Q: What surface of the target does the binder cover?

A: The target is a DM2 domain-containing protein from Sphingomonas. The 64-residue minibinder covers a mostly helical surface, where aromatic and aliphatic side chains lie among polar and positively charged ones, and reaches onto neighbouring loops.

Q: The target sequence is: MARTAEKSGKGETAAAEKKTKATAKPAAKATGSARGGITAPVTPSADLAEIVGKADLPRSEVVKKVWEYIKKHDLQDAKDRRQINGDDKLQKIFGKPSVSMFEMNKHLSAHLTAKKD

The starting binder is: DIDMDKYSDKEQLVIFYIIFLVQESPNYRLIRREVIRFARKHGLSERSIRRLIRLLRRLHHMVH

Folding the sequences together gives this model.
């Protein structure tokens, strides 16, 4: 193994990524309780699943899919790029017509639950 | 407050992830590692990453 590879702290420790590398099982949440949760898969609510799909997925994928949805449907406000004007699907998650992108992430968190084992 | 016009679309994606992660966990070191990994996966330069890590530090302090 090329230990000098810059991603050694990532490649080898992430070697086979800690998530998937736990080839034994994804019981990481059982270990740190909450700490390992940022990379662990989460279950989207029914409303969020209309945008990101029903399957469990890591938060990085949730963020990517929501951002791609926002850009695809041109939901950023033209005058204030920090505001997101929700369509029908996003309004179900926001509970109101428009939110800042910072408030939006708070709503997204409320629509995600940690996968339980 | 973040001036989104200063950031490329890829940088804005990473900023969204940063904001999300700081709300999910107080663990700065874990978040930093994940942000760096995510940014590199999406092709951001090391300069962009350093700038975004500075932002992460400020946002983490504000939330925690």
């Amino acid at each position: 193994m090329a230990r000098t590879a810059e991603k050694s702290g990532k490649g080898e420790t992430a070697a086979a990524e800690k998530k998937t590398k736990a080839t034994a099982k994804p019981a990481a949440k059982a270990t740190g309780s909450a700490r390992g949760g940022i990379t662990a898969p989460v279950t989207p609510s029914a409303d969020l699943a209309e945008i990101v799909g029903k399957a469990d997925l890591p938060r990085s994928e949730v963020v990517k899919k929501v951002w791609e949805y926002i850009k695809k449907h041109d939901l950023q406000d033209a005058k204030d790029r920090r505001q997101i004007n929700g369509d029908d699907k996003l309004q179900k998650i926001f509970g109101k017509p428009s939110v800042s992108m910072f408030e939006m992430n708070k709503h997204l968190s409320a629509h995600l639950t940690a996968k339980k084992d | 407050d973040i001036d989104m016009d200063k950031y490329s679309d890829k940088e804005q994606l990473v900023i969204f992830y940063i904001i999300f992660l700081v709300q999910e966990s107080p663990n700065y070191r874990l978040i930093r590692r994940e942000v760096i990994r995510f940014a590199r996966k999406h092709g951001l330069s090391e300069r962009s990453i350093r700038r975004l890590i500075r932002l992460l530090r400020r946002l983490h302090h504000m939330v925690h």

How do they meet?

A: The structures, like every gain, loss or tie described here, are computational estimates rather than measurements. Residues belong to the binder unless marked as the target's. Helix 1 lays L13, F16, Y17 and F20 across a patch that includes target V63, W67, M101 and L108. The N-terminal loop reaches target R82 and F102, while helix 2 meets target I38 and S60.

Q: The first step is I2D+Q23E. Which binds more tightly, this variant or the start?

A: The start is predicted to, so it stays. In the loop, I2 rests against target F102, whereas D2 finds no stable partner. Position 23 in helix 1 only grazes the target either way. Losing the hydrophobic contact is a plausible cause, though the changes are not separated.

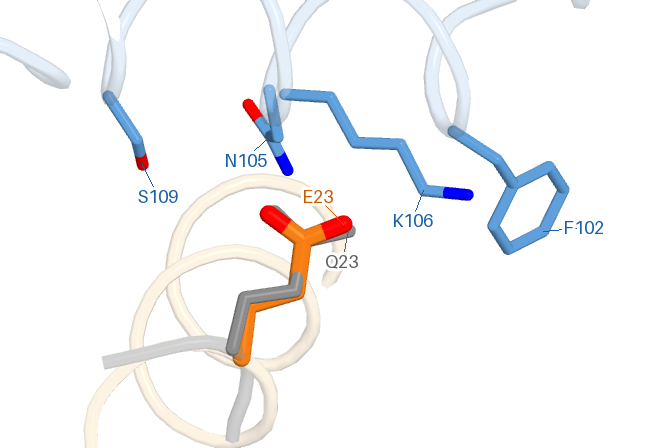
Q23E near target F102, N105, K106 and S109, with the old side chain gray, the new one orange and target residues blue. These views use one predicted model apiece and draw its polar contacts as dashes; the text follows the consensus of the predictions, so the two can differ.

Q: Should E24K+R37P bind worse than the best design so far?

A: No, it should bind about equally, and it is not kept. In helix 1, E24 forms a salt bridge with target R59 and a hydrogen bond with target S109. K24 loses both and brings like charges together. Position 37 has no lasting contact either way. The contacts do not explain the tie.

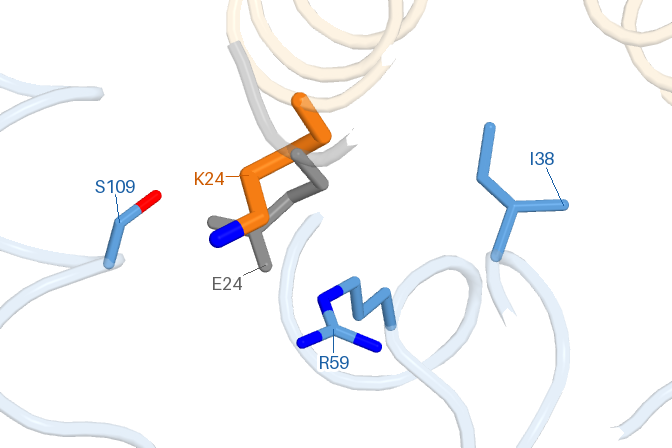
E24K with target I38, R59 and S109.

Q: Would R33W strengthen the binder's grip?

A: No, predicted binding stays roughly where it is, and R33 remains. Neither side chain at this helix 2 position engages the target, so the large ring probably adds nothing to the interface.

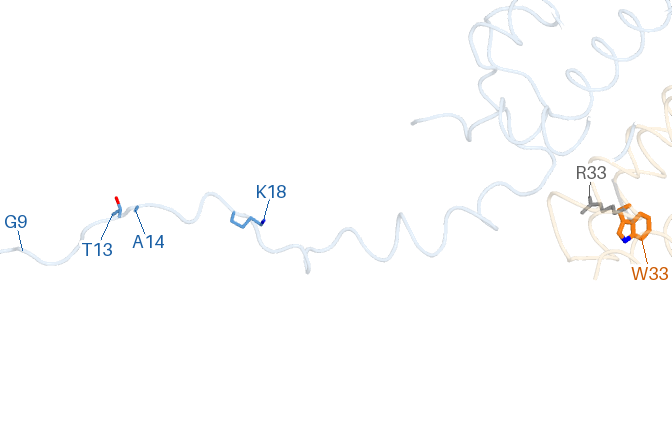
R33W with target G9, T13, A14 and K18.

Q: How should D9P+E34L rank against the best design so far?

A: Level in the predictions, so neither change is kept. In helix 1, P9 gives up a salt bridge to target K71 and only brushes target W67. In helix 2, L34 keeps the contact with target I38 and adds target T39. Gains and losses may cancel.

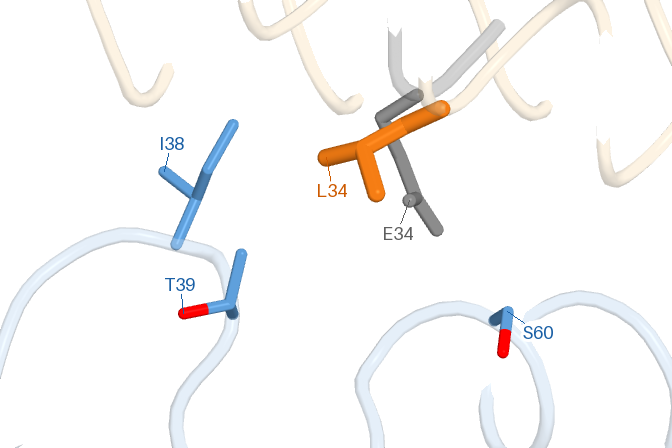
E34L with target I38, T39 and S60.

Q: Compare Y17F with the best design so far: which binds more tightly?

A: Neither; they are predicted to be equivalent, and Y17 stays. The helix 1 ring still lies against target S60 and V63 but leaves target R59, suggesting that the hydroxyl contributes little.

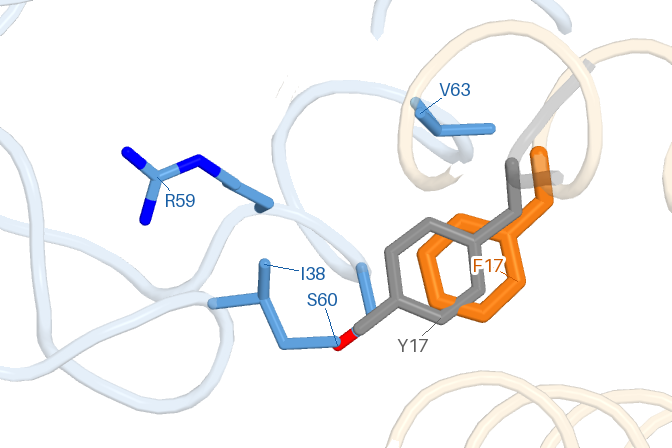
Y17F with target I38, R59, S60 and V63.

Q: Should L21W+R33Y bind worse than the best design so far?

A: Yes, it is predicted to, and it is dropped. Position 21 in helix 1 still meets target I38, and position 33 remains unengaged. Elsewhere, L13, F16 and Y17 lose contacts with target V63, N105 and R59, respectively. The bulky tryptophan may disturb how the helix sits, although it is not tested alone.

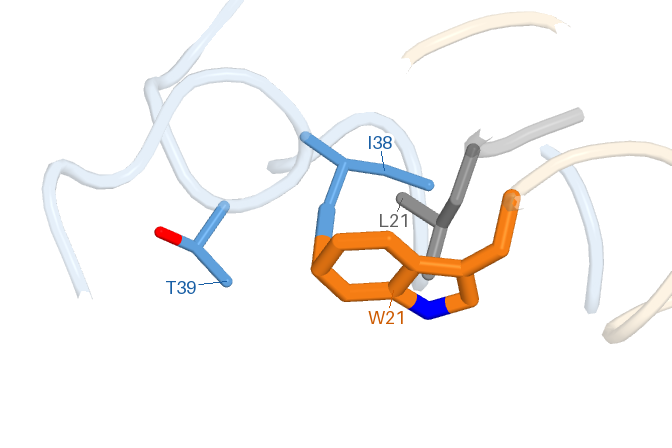
L21W with target I38 and T39.

Q: Would Q23L tighten the grip?

A: No, computed binding is about the same, so Q23 stays. Glutamine skims target F102, N105, K106 and S109, while leucine settles against target K106. That contact apparently brings no net benefit.

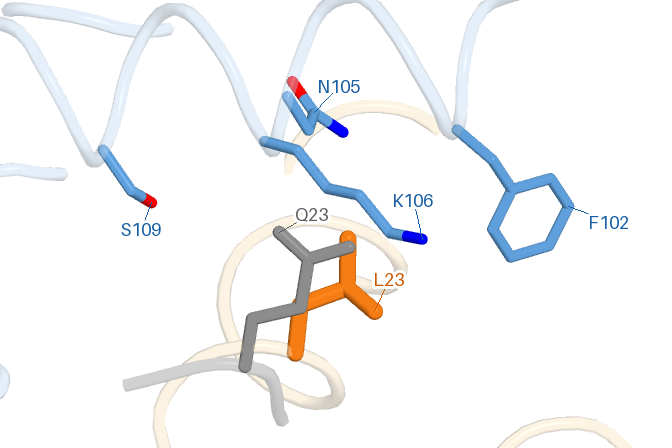
Q23L with target F102, N105, K106 and S109.

Q: Where should M4L+E24M rank against the best design so far?

A: Above it in predicted binding, and both changes carry forward. In the loop, L4 keeps methionine's contacts with target R82 and M101 and adds target R81. M24 gives up glutamate's salt bridge and hydrogen bond but lies against target I38 and R59. Arginine has a hydrocarbon stem, so nonpolar packing may suit both sites. Neither change can take the credit alone.

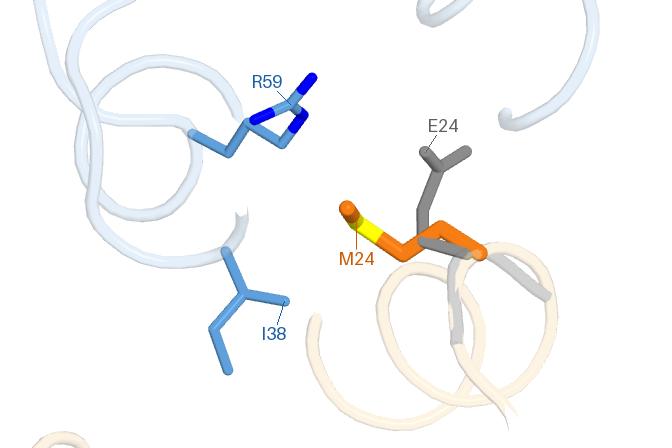
E24M with target I38 and R59, the old binder laid onto the new pose.

Q: Which binds more tightly, L4Q or the best design so far?

A: The best design so far is predicted to, so L4 stays. Q4 holds on to target M101 but loses target R81 and R82. A polar amide seems a poor substitute for leucine's branched hydrocarbon here.

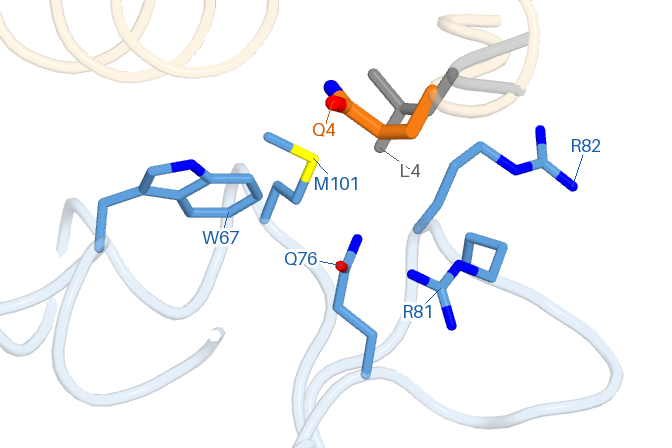
L4Q with target W67, Q76, R81, R82 and M101.

Q: Should Q12I+F38D bind worse than the best design so far?

A: Yes, far worse by prediction, and it is dropped. I12 in helix 1 still touches target W67, but D38 in helix 2 loses phenylalanine's contact with target S60. The salt bridge from D9 to target K71 also goes, although D1 gains one with target R82. Either change could be responsible.

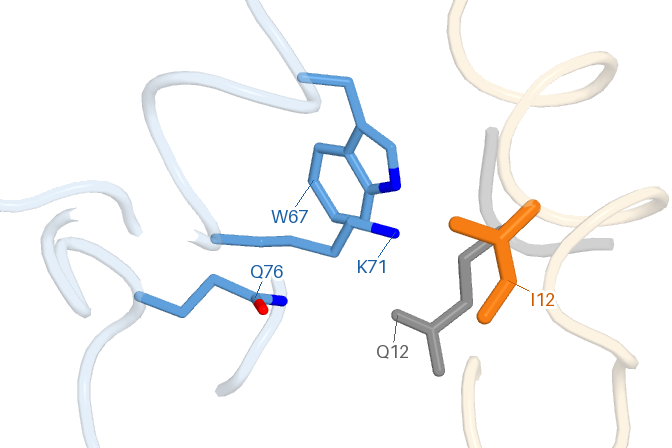
Q12I with target W67, K71 and Q76.

Q: Would D1S strengthen the grip?

A: Yes, it strengthens predicted binding and carries forward. D1 forms a salt bridge with target R82 in the starting design, but by now it only grazes that residue, as does S1. The contacts leave this gain at the loop's tip unexplained.

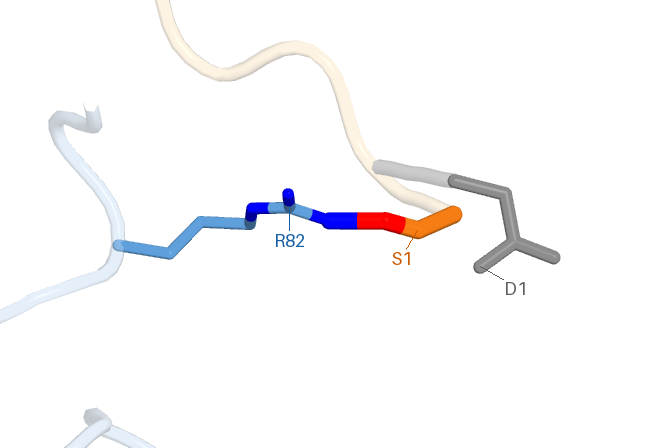
D1S with target R82.

Q: How should L30Q+L59E rank against the best design so far?

A: Below it in the predictions, so it is set aside. Q30 in helix 2 still meets target I38, and E59 in helix 3 brushes target F102, where leucine has no stable contact. Both put polar groups near hydrophobic ones, which may be the cost.

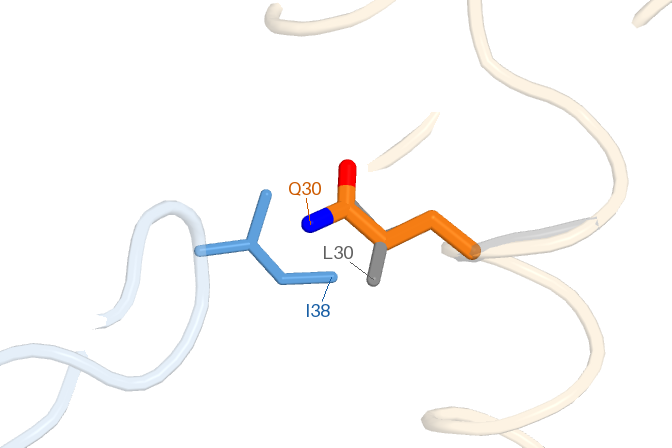
L30Q with target I38, the old binder laid onto the new pose.

Q: Compare S1R+L21M with the best design so far: which holds more tightly?

A: The best design so far, by a large predicted margin, so it stands. Position 1 still skims target R82 and position 21 still meets target I38, while L13 loses target V63. Repulsion between the arginines or a poorer fit of methionine could contribute, but the contacts hardly account for so large a drop.

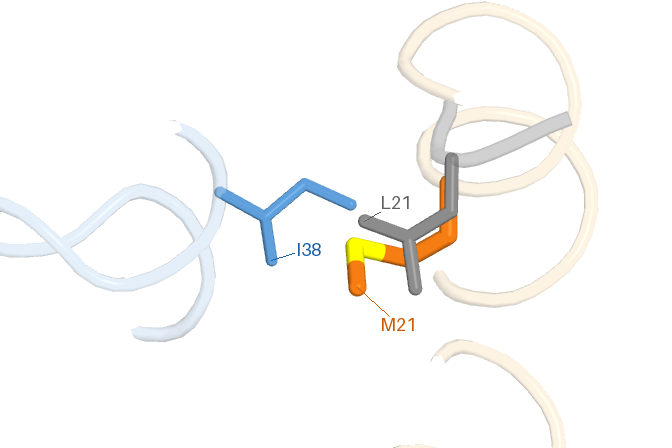
L21M with target I38.

Q: Should I19F+E34S bind worse than the best design so far?

A: Yes, modelled binding is weaker, and neither change is kept. I19 in helix 1 touches target M101 and F102; F19 keeps only the latter, and Q23 loses its hydrogen bond to that residue's backbone. Position 34 makes only glancing contact before and after. The ring may fit less well than isoleucine, though the pair leaves that open.

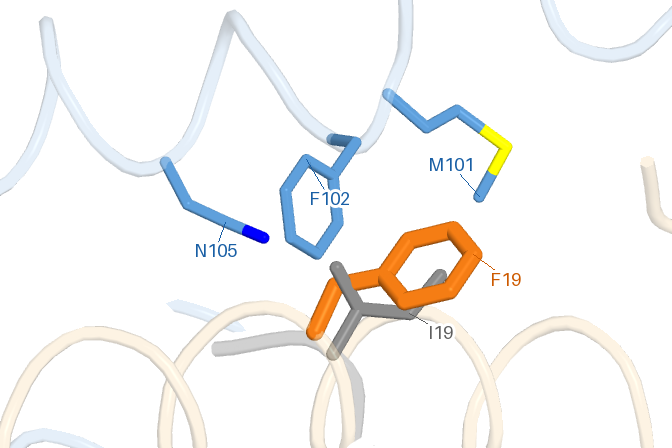
I19F with target M101, F102 and N105.

Q: Would L4Q strengthen the grip now that S1 is in place?

A: No, it greatly weakens the predicted grip and is dropped. This time Q4 loses target R81, R82 and M101 altogether, which supports the idea that leucine anchors the loop.

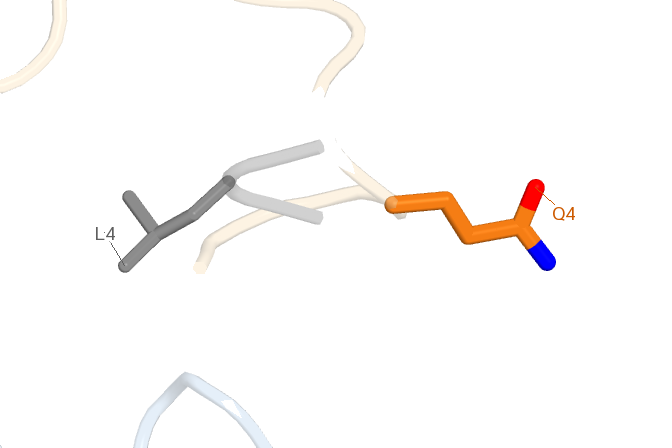
L4Q, with the old binder laid onto the new pose and no target residue close enough to draw.

Q: Where should L4A rank against the best design so far?

A: Far below it in predicted binding, so L4 stays. Alanine touches target R81 and R82 but loses target M101. Being nonpolar is apparently not enough; the side chain also seems to need reach.

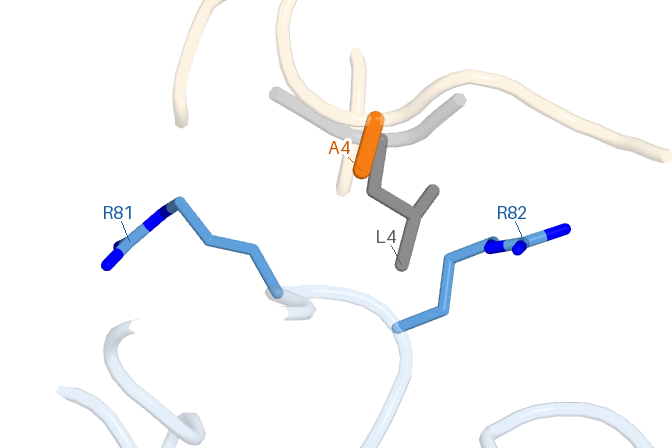
L4A with target R81 and R82, the old binder laid onto the new pose.

Q: Which binds more tightly, Q12R or the best design so far?

A: The best design so far is expected to bind far more tightly, so Q12 remains. Both side chains lie against target W67, but with arginine present, L13 loses target V63. A longer, positive side chain near target K71 may unsettle this part of helix 1.

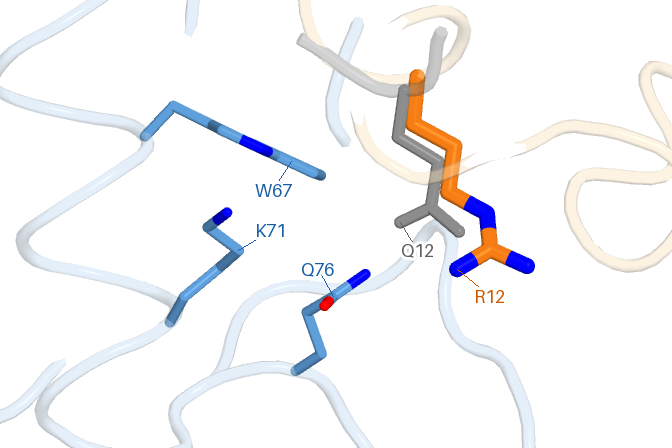
Q12R with target W67, K71 and Q76.

Q: Should F20V bind worse than the best design so far?

A: No, it is predicted to bind better, and it is kept. V20 retains the ring's contacts with target R59, V63 and N105. Q23 gains a hydrogen bond to target N105 and H42 meets target K64, while F16 loses target V66 and N105. The smaller side chain may let the helices settle more favorably.

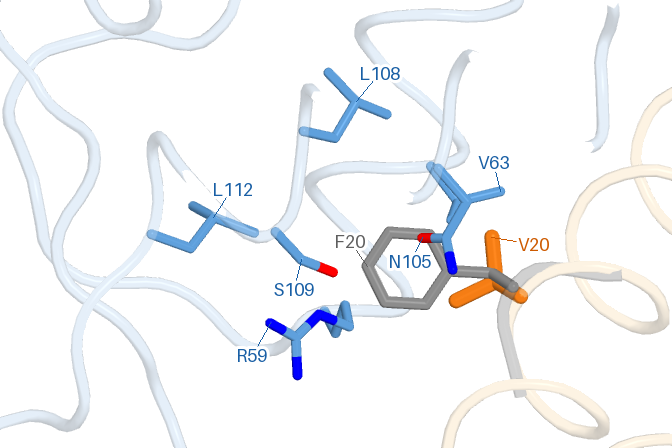
F20V with target R59, V63, N105, L108, S109 and L112.

Q: Which design is best overall?

A: The one carrying D1S+M4L+F20V+E24M, which is predicted to bind far better than the start, with a confidently modelled interface.

Its sequence is: SIDLDKYSDKEQLVIFYIIVLVQMSPNYRLIRREVIRFARKHGLSERSIRRLIRLLRRLHHMVH

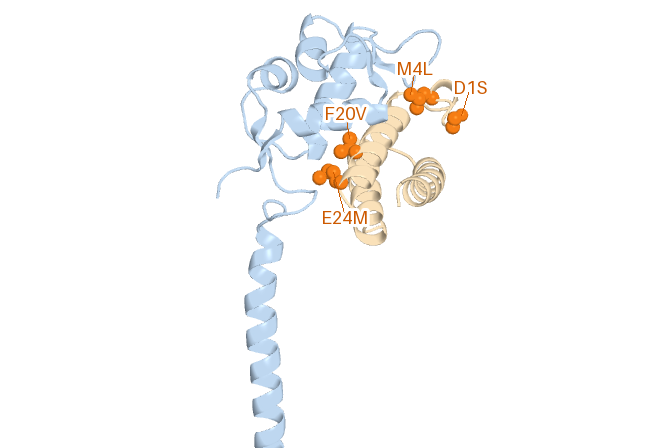
The whole final complex, with the target pale blue, the binder pale orange and side chains that differ from the start as orange spheres.

Q: What does this target want from a binder?

A: The predictions favor a hydrophobic face on helix 1, with L13, F16, Y17 and I19 covering target V63, W67, M101 and F102, and compact valine over phenylalanine at position 20. L21, M24 and L30 gather around target I38, and F38 rests on target S60. In the loop, they favor serine over aspartate at position 1, and a leucine at position 4 that spans target R81, R82 and M101.

Polar contacts complete the modelled interface. D5, D9 and K41 pair with target R81, K71 and E61, respectively, while Q12 and Q23 hydrogen-bond to target K71 and N105.

The predictions argue most clearly against glutamine or alanine at position 4 and arginine at position 12. Less certainly, since the evidence comes from paired changes, they favor avoiding large aromatics at positions 19 and 21 and polar replacements for I2, L30 and F38.